# Antibody Fv design against an acyl carrier protein

An aspartate in a loop, just ahead of a helix, is the most distinctive residue of this site on the acyl carrier protein of Methylomagnum ishizawai. Both chains of the starting antibody Fv reach it. Every structure and outcome here is a computational prediction, untested at the bench.

Target sequence: MPQASQVHQWMISYLGELLDLPEADIDPEAHLANYGLDSTDVMVIAGALEEQFSLEVDPIFFLRNATVKDIVDDLKNSGIVG

Starting Fv: VH: QVQLQESGAELVRPGASVKLSCKASGYTSTFNVVNWVKQRPGQGLEWIGNIFPYSGYINYNQKFKDKATLTVDKSSNTAYIQLSSPTSEDSAVYYCTRRGVRTEYWGQGTTLTVSA VL: DIQLTQSPALMSASPGEKVTMTCSASSSVDEMYWYQQKPRSSPKPWIYLISNLASGVPARFSGSGSGTSYSLTISSMEAEDAATYYCQQNENLLYTFGGGTKLELK

Folding the sequences together gives this model.
């Protein structure tokens, strides 16, 4: 079971590469829409996360959250990550 | 550059199941959502459904849930739509679309004609 | 399901005119997309996430709106803009297309 901190850091790195931004410019508390990402983009990112950590996650965990922090917190509170 | 290679035009008899394909090339990720869209001659766009290749998560337009079956072969990066019990109402152009982050690719469409 | 109603279904504009077409949703949505389609061609992504122009779309196009009311605007009509425009929403990954607005050159 991956740890919440591992998933959080991976998402920051992934977004940095995807958006061509330094990791320091990725605010885990900012709405992903502020980076020009829509809900379908979030689901593409969710798929990459699932492959990286060998997880199967209900899409609702990604769709009901607007930020990196909220997604990771939701996964942790639901027992999907440690 | 991503390119979508869709199956060629199809002419089928009513009741004969048909399976259309959409293969992506120039693309290294298996995580792209695939949408299928129907357009009958002279009419608007109807969303059929989508499939998320890694998770296998699938959503259908309720109108099409008993008509269409979406699948994917991740090893060949090919998405499929199978249409059961085709009728003349199913004669249309069928588009596949693939989403990457902030991008969307449309195929040229596959014309399906269901004969009388 | 969320229904999208586009108005008008058909409109004409002369070169240089401002064009505005609307897309009304049956309930609030957060994300709206627009596609341009010309005869014998596949739809082209035109505006994504309400107001962002797709690659190659002229700056005379803009999108706006929130909640249940969205619009696409052309600041100055050009002949090449004659096409059918579709709006599309994707709330909860369940997509819906509007019926289209056909824009003709007057």

Numbering is sequential along each chain. Antibody residues are marked heavy or light, and unmarked residues belong to the target.

The aspartate is Asp38. It forms an acidic patch with Asp41, and the helix continues through Thr40, Met43 and Val44 to Glu50 and Glu51. The starting Fv is the first baseline, and each trial modifies the best design so far.

## Trial 1

Heavy R102N with light L49R underperforms the baseline by a wide margin in silico. In the baseline, heavy Arg102 hydrogen-bonds to the Tyr35 backbone and, through its own backbone, to Asp41, while light Leu49 rests against Gly36 and Asp38. The variant cannot be placed reliably, so its contacts are unknown.

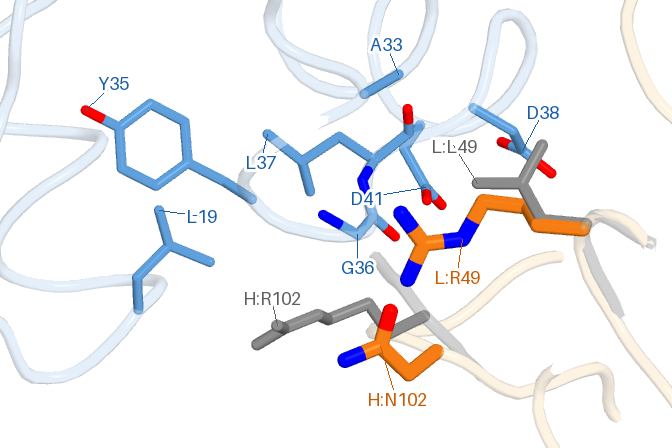
Light L49R and heavy R102N, overlaid on the baseline pose near Tyr35, Gly36 and Asp38, with old side chains gray, new ones orange and target residues blue. Each close-up shows one of several predicted models, with close polar atoms joined by dashes; the text goes by what most predictions agree on, which may be fewer bonds.

## Trial 2

Heavy F52Y, G100K and R102Y, together with light Y33K, give a large predicted loss. The original residues supply heavy Phe52's contact with Met43, heavy Arg102's hydrogen bonds and light Tyr33's bond to Asp38. No dependable pose emerges. Heavy Gly100 grazes Asp41, so lysine might offer a favorable charge there but may not fit.

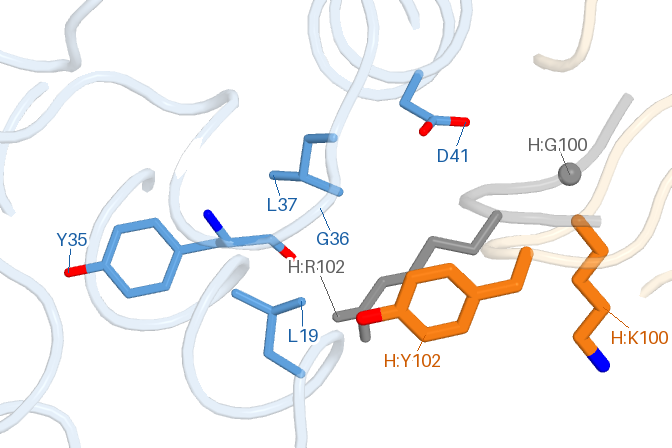
Heavy R102Y and G100K, superimposed on the baseline pose beside Tyr35, Leu37 and Asp41.

## Trial 3

With heavy S55D and V101I plus light E31D and Y33H, predicted affinity decreases sharply. The pose is too uncertain to single out a cause. Heavy Asp55 may bring a negative charge near Glu50, and heavy Ile101 adds bulk where valine meets Leu18 and Val44. The light changes alter hydrogen-bond partners of Ser39 and Asp38.

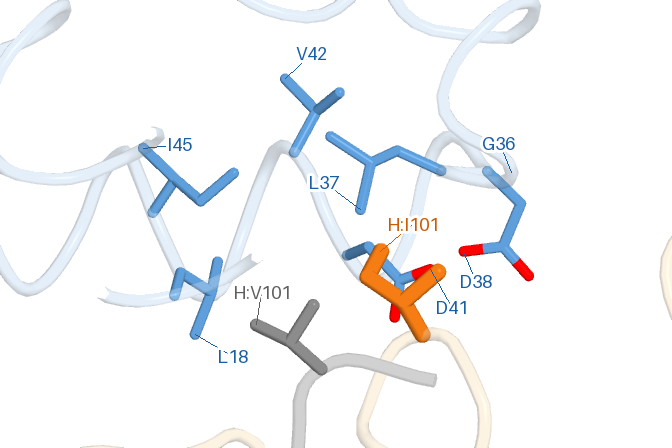
Heavy V101I, laid onto the baseline pose near Leu18, Asp41 and Ile45.

## Trial 4

Heavy N32Y, I58T and R99K, with light Y33H, come out far ahead in the prediction. Heavy Lys99 in CDR-H3 keeps arginine's salt bridges to Asp38 and Asp41, and light His33 keeps tyrosine's hydrogen bond to Asp38. Heavy position 32 still only brushes Val44, heavy position 58 has no lasting contact, and light Leu49 now reaches Leu37.

Such similar contacts do not explain a gain this large. Light Y33H also appears in trial 3, so it guarantees nothing by itself. All four changes enter the baseline.

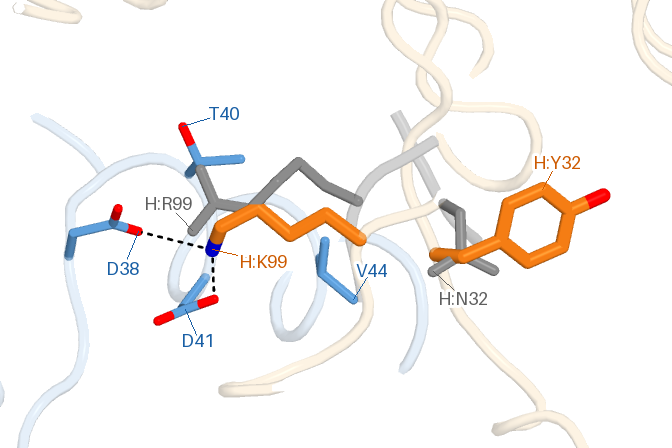
Heavy R99K and N32Y with Asp38, Thr40, Asp41 and Val44.

## Trial 5

Heavy Y57F and K99S make a much poorer predicted binder. Heavy Phe57 lies against Pro59 as tyrosine does. Heavy Ser99, short and neutral, loses the salt bridges and only skims Thr40 and Val44. Leaving the aspartates without their positive partner is the likelier cause.

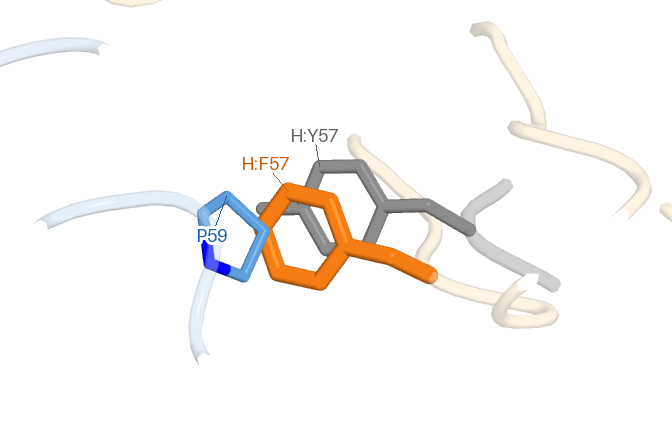
Heavy Y57F beside Pro59.

## Trial 6

The pair heavy V101L and light L49T falls far behind in the prediction. Heavy Val101 nestles among Leu18, Val44 and Ile45, whereas leucine keeps only Val44. Light Thr49 gains a hydrogen bond to Asp38 but gives up Ala33, Gly36 and Leu37, and light Tyr95 loses its bond to Thr40. The new polar contact apparently cannot make up for the poorer fit.

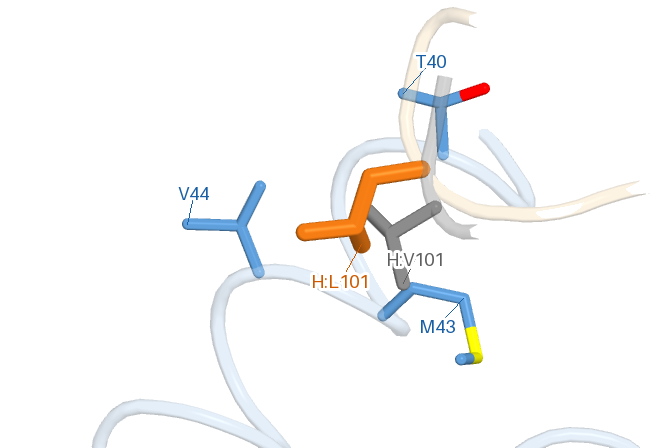
Heavy V101L near Thr40, Met43 and Val44, with the old binder laid onto the new pose.

## Trial 7

Combining heavy F31V and K99T with light H33Y and Y95W brings a steep drop in predicted affinity. Heavy Val31 preserves the contacts with Gly47, Ala48 and Glu51, and light Tyr33 still bonds to Asp38. However, heavy Thr99 forms no salt bridge, and light Trp95 loses the hydrogen bond to Thr40. These polar losses plausibly account for the result.

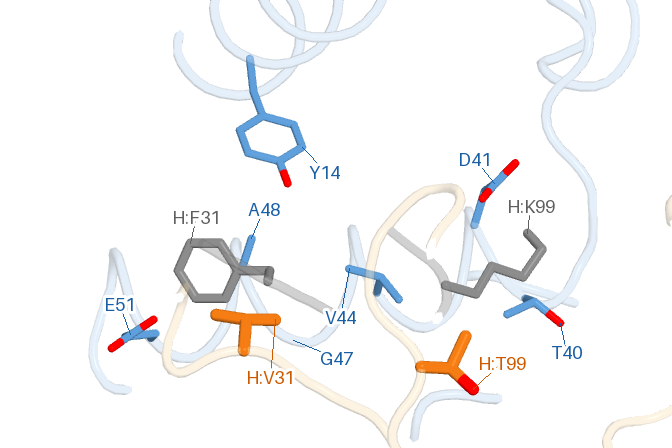
Heavy F31V and K99T with Thr40, Asp41, Gly47, Ala48 and Glu51.

## Trial 8

Heavy F31I with Y54L underperforms in silico. Heavy Ile31 in CDR-H1 keeps Ala48 but trades Gly47 and Glu51 for Tyr14 and Val44. Heavy Leu54 keeps Gly47 and adds Glu51. Flat rings may suit the helix surface around glycine better, though the contacts give no clear explanation.

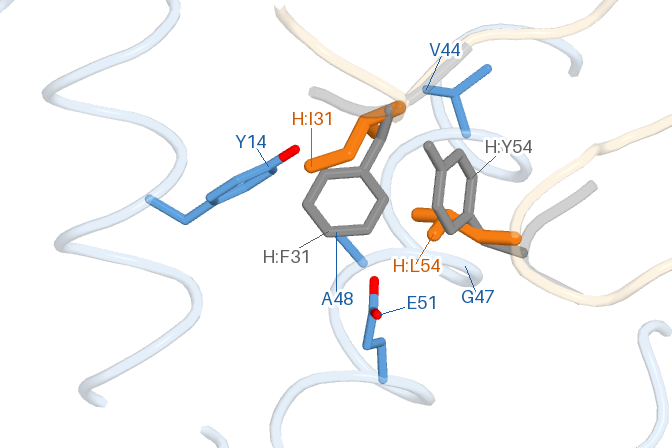
Heavy F31I and Y54L with Tyr14, Val44, Gly47, Ala48 and Glu51.

## Trial 9

Heavy K99D and light Y48E produce a large predicted loss. The first reverses the charge facing Asp38 and Asp41, and the second puts an acid where a framework tyrosine touches Gly36. The variant has no trustworthy pose, but repulsion from the acidic patch is a reasonable inference.

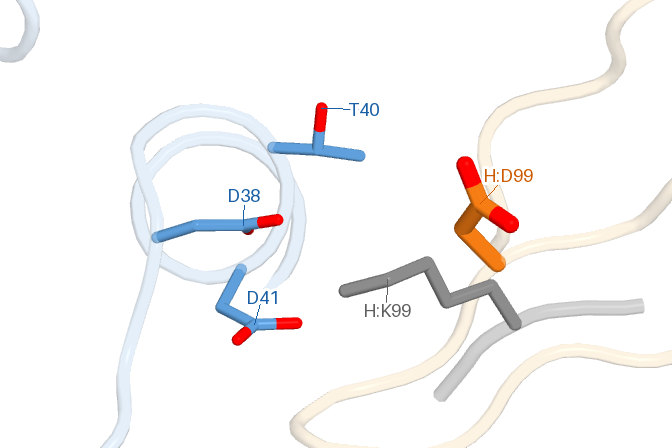
Heavy K99D with Asp38, Thr40 and Asp41.

## Trial 10

For heavy Y54H and G100I, predicted affinity increases. Heavy His54 gives up tyrosine's contact with Gly47 and only grazes Glu51. Heavy Ile100 makes no persistent contact, and heavy Lys99 no longer leans on Thr40. The contacts do not explain the gain, although replacing glycine could stiffen CDR-H3. Both changes are carried forward.

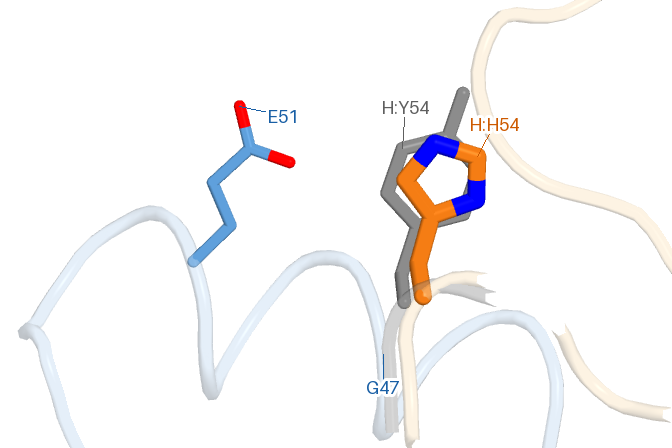
Heavy Y54H near Gly47 and Glu51.

## Trial 11

Heavy F52L with light L93S is a far poorer predicted binder. Heavy Phe52 in CDR-H2 spans Thr40, Met43 and Val44, but leucine reaches only Met43. Light Ser93 loses Met43 and scarcely meets Leu63, and heavy Val33 loses Val44. Both smaller side chains probably leave this largely hydrophobic surface less well covered.

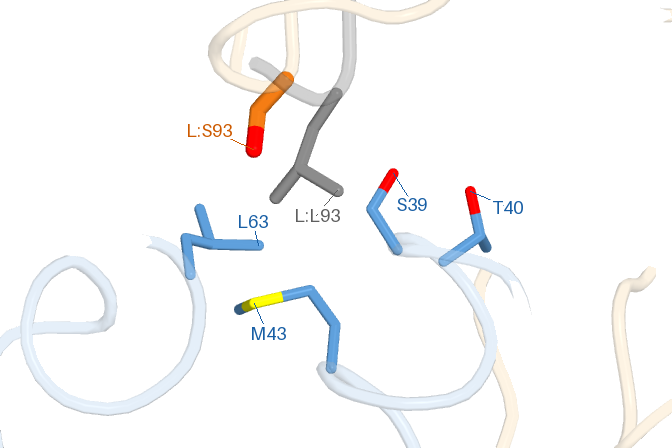
Light L93S with Thr40, Met43 and Leu63.

## Trial 12

Heavy T30R and R102K outperform the baseline in silico. Heavy Arg30 forms a salt bridge to Glu51, where threonine has no steady contact. Heavy Lys102 loses Leu19 but retains Gly36, Leu37 and the hydrogen bonds to Tyr35 and Asp41. Heavy His54 also gains a bond to the Gly47 backbone. The new charge pair is a plausible contributor, though neither change is tested alone. Both join the baseline.

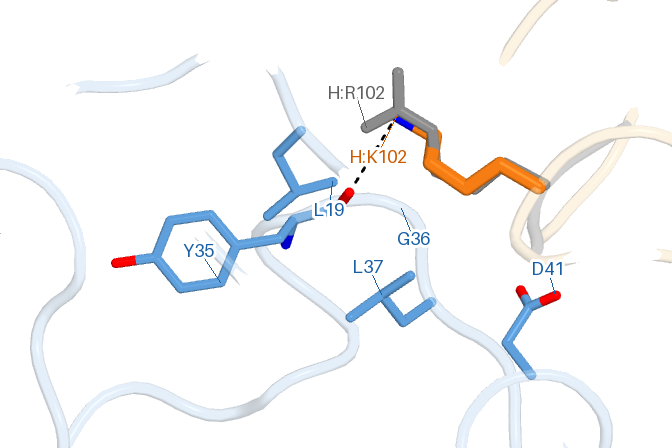
Heavy R102K with Leu19, Tyr35, Gly36, Leu37 and Asp41.

## Trial 13

Heavy R30D, V33E and V101H, alongside light N90Q, come out far behind in the prediction. No reliable pose is found. Heavy Asp30 could repel Glu51, while heavy Glu33 and His101 put polar groups where valines meet Val44. Light Gln90 lengthens a side chain that already bonds to Asp38 and Thr40. Any of these could contribute.

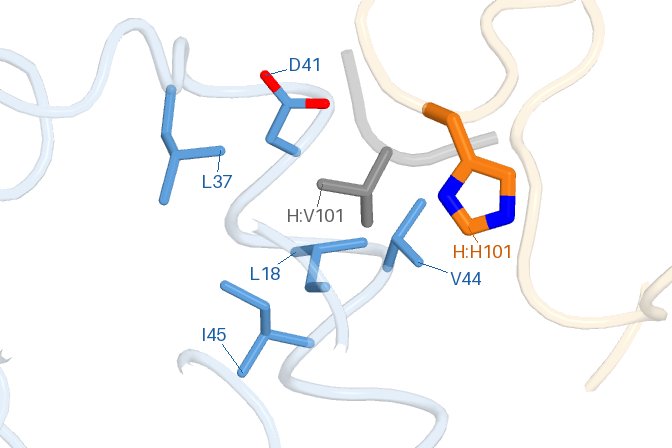
Heavy V101H among Leu18, Asp41, Val44 and Ile45.

## Trial 14

With heavy H54R and Y57F, predicted affinity decreases. Heavy Arg54 touches Gly47 and Glu51 but loses histidine's hydrogen bond and forms no salt bridge. Heavy Phe57 keeps Pro59, while heavy Phe52 slips off Thr40 and Val44. Adding positive charge near a glutamate does not seem sufficient without the geometry to pair them.

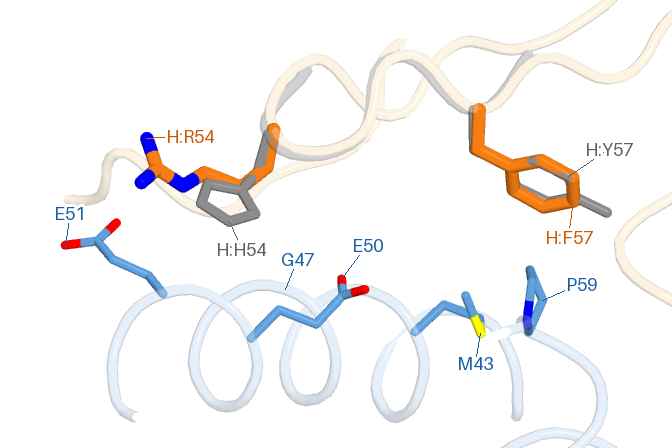
Heavy H54R and Y57F with Gly47, Glu50, Glu51 and Pro59.

## Trial 15

Heavy Y57P and K102Y, plus light L49R and Y95R, underperform heavily in silico. The pose shifts, and heavy Pro57 only brushes Met43 and Pro59. Heavy Tyr102 keeps just the Tyr35 bond, light Arg49 keeps just Gly36, and light Arg95 loses Thr40. Neither arginine forms a salt bridge, so they appear to sacrifice close fit without compensation.

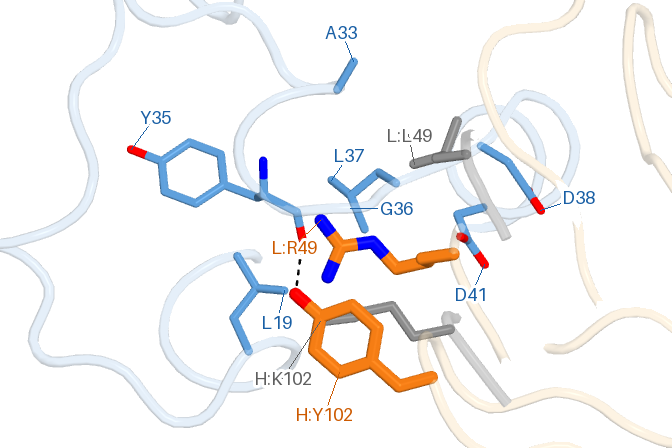
Heavy K102Y and light L49R with Tyr35, Gly36, Leu37, Asp38 and Asp41.

## The best design

The trial 12 design is the best overall, with a confidently modelled interface and a large predicted gain over the start. It carries heavy T30R, N32Y, Y54H, I58T, R99K, G100I and R102K, and light Y33H.

Final Fv: VH: QVQLQESGAELVRPGASVKLSCKASGYTSRFYVVNWVKQRPGQGLEWIGNIFPHSGYTNYNQKFKDKATLTVDKSSNTAYIQLSSPTSEDSAVYYCTRKIVKTEYWGQGTTLTVSA VL: DIQLTQSPALMSASPGEKVTMTCSASSSVDEMHWYQQKPRSSPKPWIYLISNLASGVPARFSGSGSGTSYSLTISSMEAEDAATYYCQQNENLLYTFGGGTKLELK

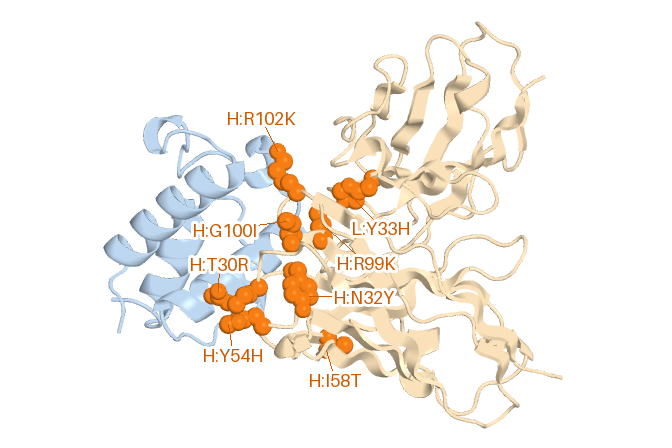
The final complex, with the target pale blue, the binder pale orange and side chains that differ from the start as orange spheres.

## What this target wants

Because changes always come in groups, these preferences are inferences. The predictions favor well-placed positive charges: lysine at heavy 99 facing Asp38 and Asp41, arginine at heavy 30 facing Glu51, and lysine or arginine at heavy 102 along Tyr35 to Leu37.

They also favor closely fitted nonpolar side chains. Heavy Val33 and Val101 meet Val44, heavy Phe52 and light Leu93 cover Met43, and light Leu49 lines the loop. Rings suit the surface around Gly47, with phenylalanine at heavy 31 and histidine at heavy 54, and heavy Tyr57 covers Pro59. Light Asn90 and Tyr95 supply hydrogen bonds to Thr40. Light His33 sits against Asp38, and light Glu31 bonds to Ser39 despite the like charge nearby.

The predictions disfavor neutral or acidic residues at heavy 99, new acids facing the target's own, larger residues at heavy 101, smaller ones over Met43, and arginines that displace a fitted contact without forming a salt bridge.